The binder covers a mostly helical surface of a DUF1311 domain-containing protein from an unclassified Acidovorax, where aromatic and aliphatic side chains lie among charged and polar ones. All structures and binding effects described here are computed, not measured.

Target sequence: MSVVDSWRIWMAILLVLAGGGAVAATRCDKIERVDALNECLGDEFGMADKALNSAYAELRRKLTPERQEVLKKAETSWIALRDNDCDFEASAAAGGTAYQSLYLSCQIHTTKRRIRLLQDWRKRSL

Starting minibinder, 84 residues: DDDDEFQSASSSPKYQKEAAQYRLRFLIRLYEELARLAEEFIEEFKAAGDNDPDSKNLLEFFEEVYEYYKEQVEIYKAKLAALE

Co-folded model of the target and the binder:
Amino acid sequence: MSVVDSWRIWMAILLVLAGGGAVAATRCDKIERVDALNECLGDEFGMADKALNSAYAELRRKLTPERQEVLKKAETSWIALRDNDCDFEASAAAGGTAYQSLYLSCQIHTTKRRIRLLQDWRKRSL
Amino acid sequence: DDDDEFQSASSSPKYQKEAAQYRLRFLIRLYEELARLAEEFIEEFKAAGDNDPDSKNLLEFFEEVYEYYKEQVEIYKAKLAALE
Repeated sequence: MSVVDSWRIWMAILLVLAGGGAVAATRCDKIERVDALNECLGDEFGMADKALNSAYAELRRKLTPERQEVLKKAETSWIALRDNDCDFEASAAAGGTAYQSLYLSCQIHTTKRRIRLLQDWRKRSL
Repeated sequence: DDDDEFQSASSSPKYQKEAAQYRLRFLIRLYEELARLAEEFIEEFKAAGDNDPDSKNLLEFFEEVYEYYKEQVEIYKAKLAALE
């Protein structure tokens, strides 16, 4: 009883702090007009895509040809997974105009996480 | 009415069809742009003289990514065409 109650209180506090203290996902977060927001998010994702490709290229230079092929398979599979996951998240908008901003925001966030992972792999001297 | 917005707007068959068309047109435009960016990188890379074996693996990656984006465009175009 008390352990479950404490866990729920912790989860609520953590969710509020994560939500309230999270760094803004993009520079676009304050834009209120939907068309301007979606244009900004499109530009942000384009930049994230270029950064992902750079991080991939830098990591592969440290790898043997065999491991380059393993990495290529991992990255092409991950791109498809990212897009399927982001469609699932954005589908909560039921096809309204919010679908686009949710889809792009998801792509930006997941791509930035992937960039950090690729950079960590590069630093670990794989 | 406490459900008025959901019932009057989102349940309409015409609204649902138009929302699906909007989503599909967005996805088509997005993947066309991503394919274009991948193609630009491929052409830039080829122009730089990519005889290096390591460069071939990188080029192959971008060619696979380009083909993936083109495939998404064709899938979404087919879905859009299937809507009346």

Each round modifies the current lead, which is initially the starting design. The first puts aspartate in place of binder Leu58, which rests against target Tyr56 and Ala57 from helix 3. Predicted affinity rises, and the variant becomes the current lead. Asp58 forms salt bridges with target Arg60 and Arg61, while binder helix 2 gains contacts. Charge pairing probably helps in this setting, though the added packing may contribute too.

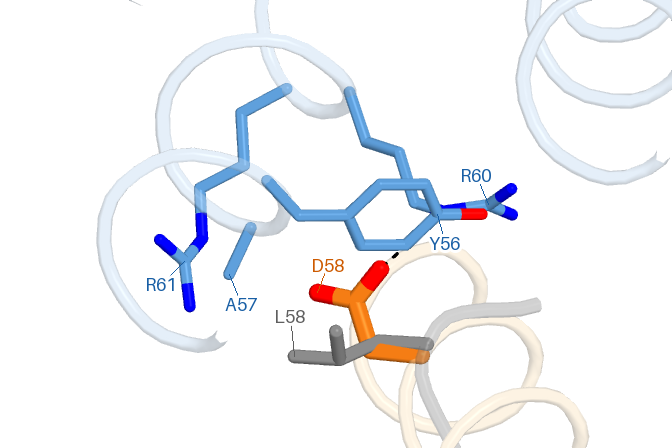
Aspartate (orange) in place of Leu58 (gray), with target Tyr56, Ala57, Arg60 and Arg61 (blue). Only one of the repeated predictions is pictured each time, with dashes for its possible hydrogen bonds; only those that persist from model to model count as bonds in the text.

Next comes glutamate in place of Tyr31, a helix 2 residue that hydrogen-bonds to target Asp83 and Tyr103. Predicted affinity falls, so tyrosine stays. Both bonds disappear, and the new carboxylate sits near Asp83, where like charges probably repel.

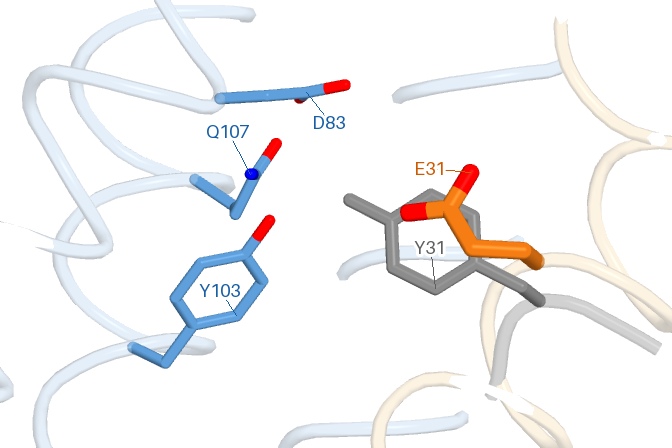
Glutamate in place of Tyr31, with target Asp83, Tyr103 and Gln107.

Round 3 combines lysine in place of Tyr22, methionine in place of Arg23 and isoleucine in place of Tyr31. The old residues touch target Gly96 and Thr97, Tyr99, and Asp83 and Tyr103, respectively. Predicted affinity falls sharply, and the set is dropped. Met23 still meets Tyr99, but Lys22 and Ile31 find no lasting partner. Losing Tyr31's hydrogen bonds is a plausible cause, though not an isolated one.

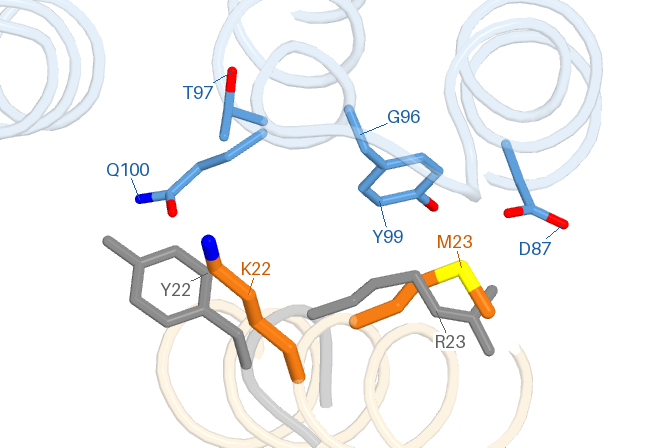
Lysine and methionine in place of Tyr22 and Arg23, with target Gly96, Thr97 and Tyr99.

With glutamine in place of Glu64, the salt-bridge partner of target Lys72, predicted affinity holds steady and the lead stands. Gln64 only grazes target Lys72 and Thr76, suggesting that this charge pair contributes little.

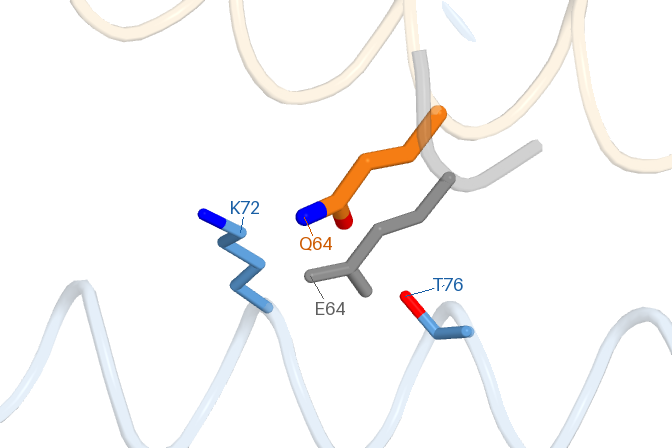
Glutamine in place of Glu64, with target Lys72 and Thr76.

Round 5 puts phenylalanine in place of Leu27 and leucine in place of both Tyr31 and Tyr68. Leu27 lies against target Tyr99 and Tyr103, and both binder tyrosines hydrogen-bond to target Asp83. A steep fall in predicted affinity rules the variant out. It cannot be placed reliably on the target, so explanations are tentative, but leucine has no hydroxyl to offer Asp83.

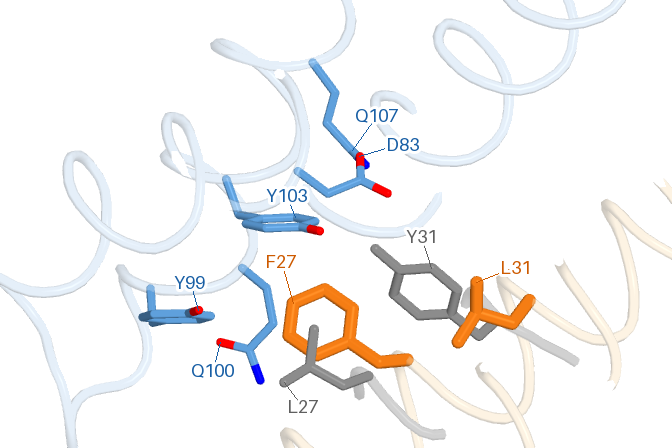
Phenylalanine and leucine in place of Leu27 and Tyr31, with target Asp83, Tyr99 and Tyr103.

Round 6 tries leucine in place of Ala19, arginine in place of Phe26 and leucine in place of Asp58. Ala19 skims target Ala94, Phe26 nestles among target Tyr99, Gln100, Tyr103 and Leu104, and Asp58 pairs with the two arginines. Predicted affinity falls far, and nothing is kept. No dependable binding arrangement emerges. Introducing charge into Phe26's largely hydrophobic site is a likely, unisolated cause.

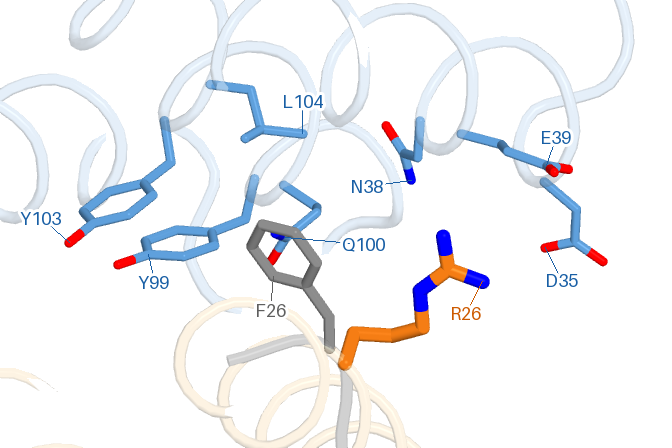
Arginine in place of Phe26, with target Tyr99, Gln100, Tyr103 and Leu104.

The next replacement is asparagine in place of Leu37, which touches target Gly46 and Lys50 from helix 2. Predicted affinity rises, making this the current lead. Asn37 keeps the Lys50 contact and hydrogen-bonds to target Asp49. An amide appears to suit this charged patch better than a hydrocarbon, which cannot donate a hydrogen bond.

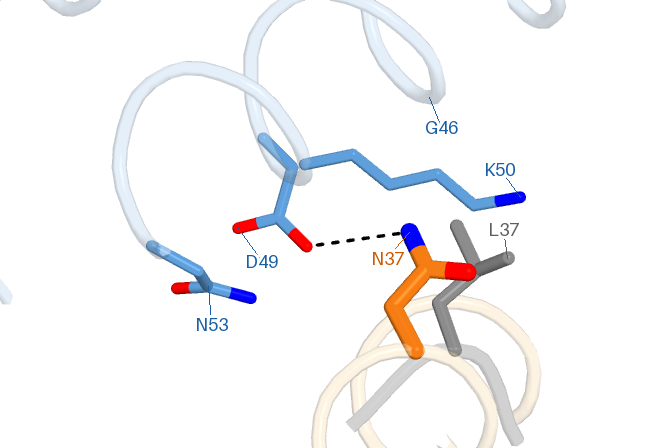
Asparagine in place of Leu37, with target Gly46, Asp49 and Lys50.

Round 8 brings asparagine in place of Leu30, aspartate in place of Glu33 and arginine in place of Phe41. Leu30 meets target Phe45, Tyr103 and Leu104, Glu33 brushes target Gly46, and Phe41 covers target Asn53 and Ser54. Predicted affinity barely moves, and the lead is retained. Asn30 makes only glancing contacts, Asp33 has no steady partner, and Arg41 approaches the like-charged target Arg61. Binder Phe26 shifts toward target Asn38 and Glu39, which may compensate.

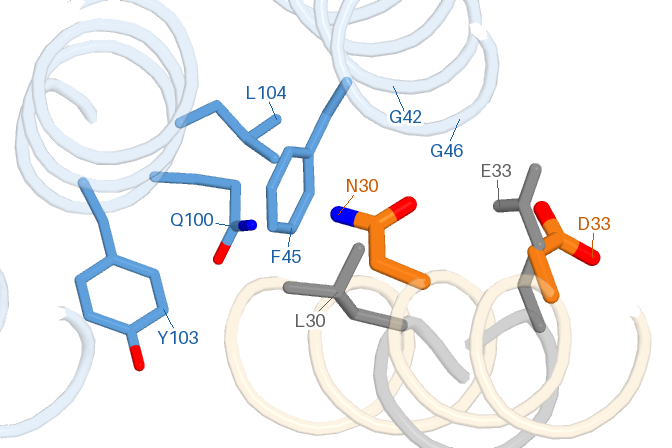
Asparagine and aspartate in place of Leu30 and Glu33, with target Phe45, Gly46, Tyr103 and Leu104.

Round 9 has aspartate in place of Ala19, glycine in place of Asn37 and lysine in place of Phe61. Ala19 grazes target Ala94 and Gly95, Asn37 bonds to target Asp49, and Phe61 sits among target Tyr56, Lys72, Glu75 and Thr76. Predicted affinity falls steeply, and the variant is discarded. Its placement is uncertain. Glycine may loosen helix 2, and lysine may fill the aromatic ring's site poorly, but these effects cannot be separated.

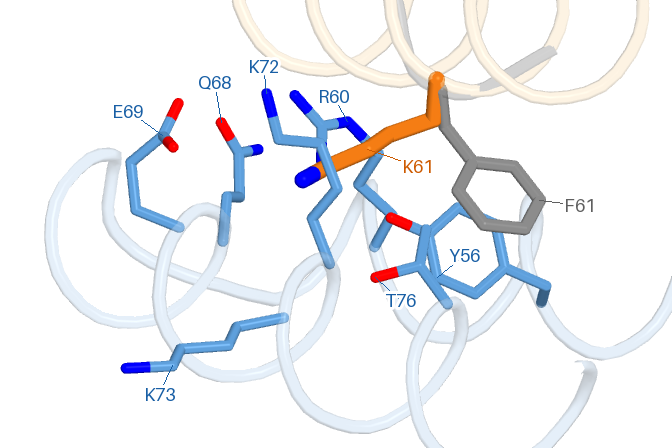
Lysine in place of Phe61, overlaid on the earlier design's pose, with target Tyr56, Lys72 and Thr76.

Next are glutamine in place of Arg23, glycine in place of loop residue Asp54 and leucine in place of Phe62. The originals contact target Ala94 and Tyr99, Arg61, and Asn53, respectively. Predicted affinity stays level, leaving the lead unchanged. Gln23 and Leu62 preserve the packing against Tyr99 and Asn53, and the Gly54 backbone bonds to target Arg60, which may explain the tolerance.

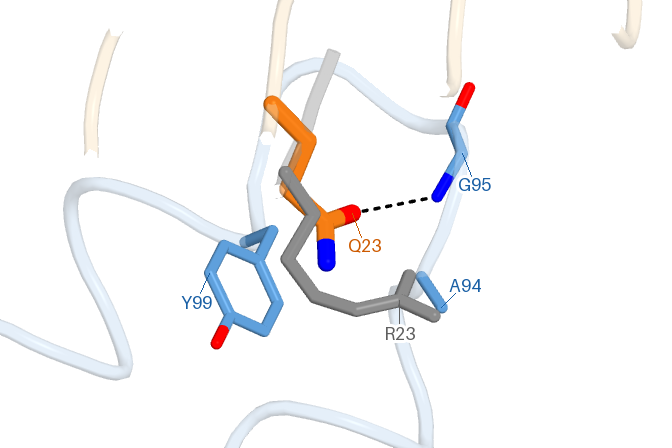
Glutamine in place of Arg23, with target Ala94, Gly95 and Tyr99.

Round 11 puts isoleucine in place of Tyr22, leucine in place of Asp58 and tryptophan in place of Tyr76. Tyr22 hydrogen-bonds to target Gln100, Asp58 holds its salt bridges, and Tyr76 has no regular partner. Predicted affinity is much the same, so none is adopted. Ile22 touches target Gly96, Trp76 remains unengaged, and Leu58 lies against target Tyr56, Ala57 and Arg60. In this background, packing apparently can substitute for charge pairing.

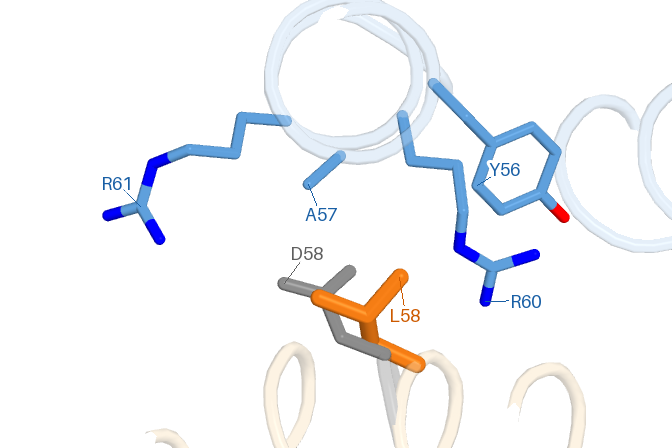
Leucine in place of Asp58, with target Tyr56, Ala57, Arg60 and Arg61.

Methionine in place of Tyr68, which touches target Ile79 and hydrogen-bonds to Asp83, leaves predicted affinity about where it was. The lead stands. Met68 keeps the Ile79 contact, suggesting that the hydrogen bond here is dispensable.

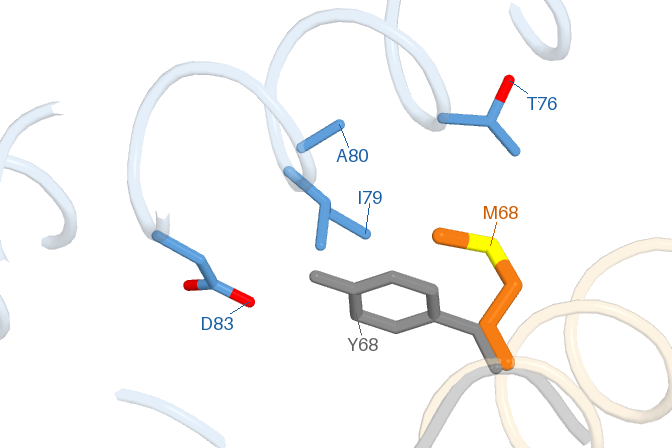
Methionine in place of Tyr68, with target Ile79 and Asp83.

Round 13 tests isoleucine in place of Leu27, which leans on target Tyr103. Predicted affinity falls, and leucine remains. Ile27 meets target Tyr99 instead, and binder Tyr31 loses its hydrogen bond to Tyr103. Branching closer to the backbone probably disturbs the local fit, even at equal size.

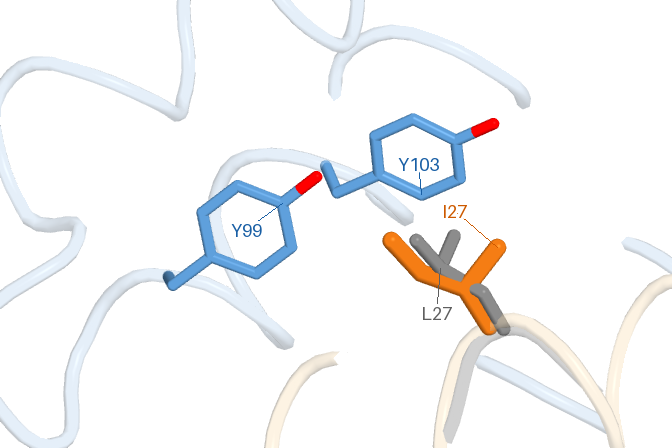
Isoleucine in place of Leu27, with target Tyr99 and Tyr103.

Lysine in place of binder Asp50 reverses a charge that makes no consistent target contact. Predicted affinity is essentially unchanged, as is the lead. The lysine also lacks a partner, presumably lying too far from the interface to matter.

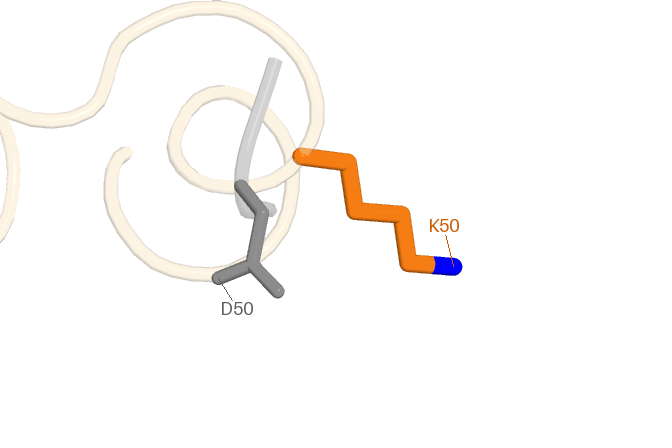
Lysine in place of binder Asp50, with no target residue near enough to show.

Round 15 combines aspartate in place of Glu40, phenylalanine in place of Asp58 and tyrosine in place of Phe61. Glu40 pairs with target Lys50, Asp58 pairs with target Arg60 and Arg61, and Phe61 contacts target Tyr56, Lys72, Glu75 and Thr76. Predicted affinity rises, and all three enter the current lead. Those salt bridges vanish, but Phe58 lies against target Ala57 and Arg60, while Tyr61 keeps the old ring's neighbours. Better packing may be responsible, although this round cannot assign credit.

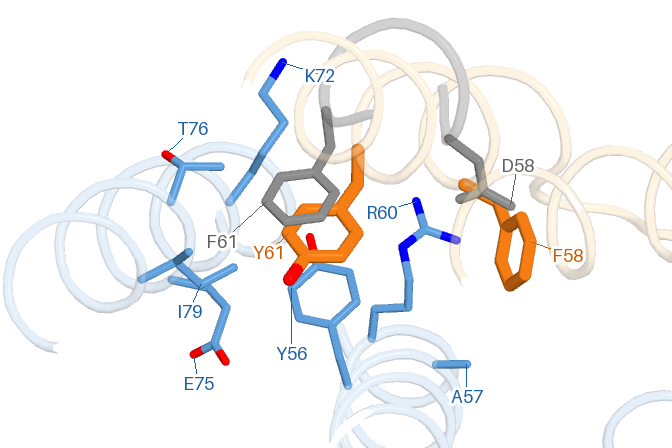
Phenylalanine and tyrosine in place of Asp58 and Phe61, with target Tyr56, Ala57, Arg60 and Lys72.

Round 16 puts arginine in place of Glu33, glutamate in place of Asp40 and aspartate in place of Phe58. Glu33 skims target Gly46, Asp40 is unengaged, and Phe58 covers target Ala57 and Arg60. Predicted affinity shows no real change, so the lead holds. The new residues form salt bridges with target Asp43, Lys50, and Arg60 and Arg61, respectively. Contacts lost elsewhere, or the cost of stripping water from charges, may offset them.

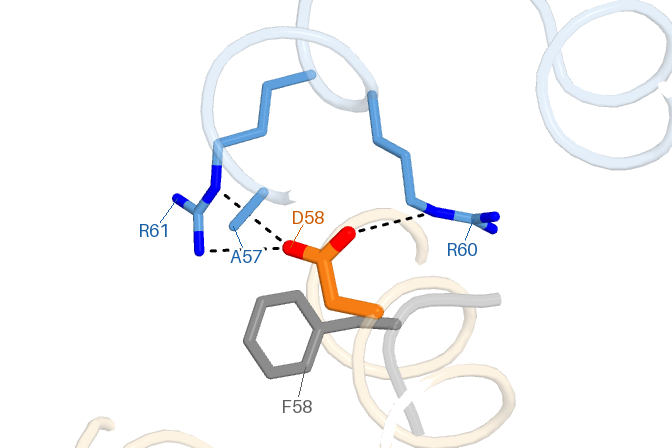
Aspartate in place of Phe58, with target Ala57, Arg60 and Arg61.

With lysine in place of Glu44, a helix 2 residue without a stable target partner, predicted affinity stays flat and glutamate is kept. Lys44 likewise makes no lasting contact, which probably explains the indifference.

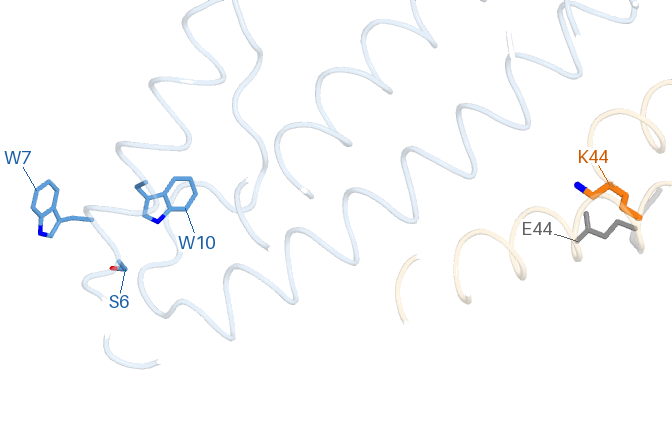
Lysine in place of Glu44, with target Ser6, Trp7 and Trp10.

Round 18 puts phenylalanine in place of Tyr61, whose ring lies among target Tyr56, Lys72, Glu75 and Thr76. Predicted affinity falls, so tyrosine stays. Phe61 touches the same residues, although binder Glu64 and Tyr68 lose contact with target Thr76 and Ala80, respectively. This reversal suggests that the hydroxyl contributes to the gain in round 15, but the ring's own contacts do not show why.

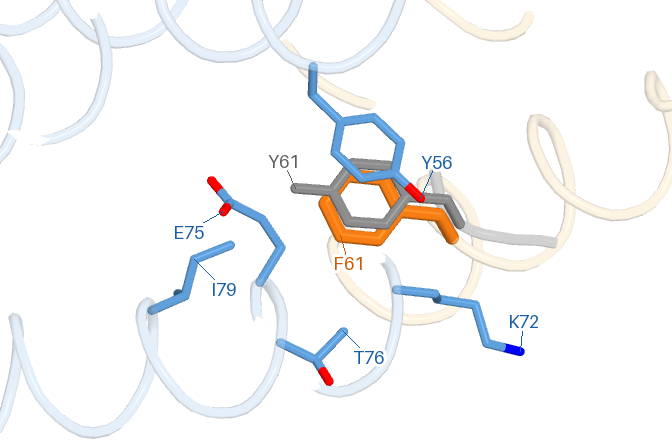
Phenylalanine in place of Tyr61, with target Tyr56, Lys72, Glu75 and Thr76.

The best design is therefore that of round 15, carrying Asn37, Asp40, Phe58 and Tyr61. Its interface is confidently modelled, and its predicted affinity is far above that of the start.

Final sequence: DDDDEFQSASSSPKYQKEAAQYRLRFLIRLYEELARNAEDFIEEFKAAGDNDPDSKNFLEYFEEVYEYYKEQVEIYKAKLAALE

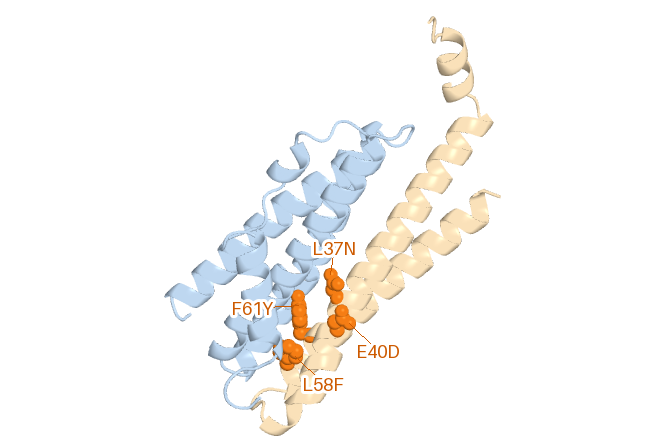
The final complex, with the target pale blue, the binder pale orange and the changed side chains as orange spheres.

The predictions favor a binder that engages this target with two helices. On helix 2, they favor hydrophobic Phe26 and Leu27 against target Tyr99 and Tyr103, Tyr31 bonding to target Asp83 and Tyr103, and an amide at position 37 for target Asp49. On helix 3, they favor tyrosine at position 61. Position 58 accepts either an acid or a hydrophobic side chain near target Arg60, depending on context, and position 68 accepts tyrosine or methionine against target Ile79.

They disfavor an acid at binder position 31, isoleucine at 27 and loss of the hydroxyl at 61. Positive charge at 26 or 61 also looks risky, though only combined replacements test it. Adding peripheral salt bridges or reversing charges outside the interface brings no predicted gain.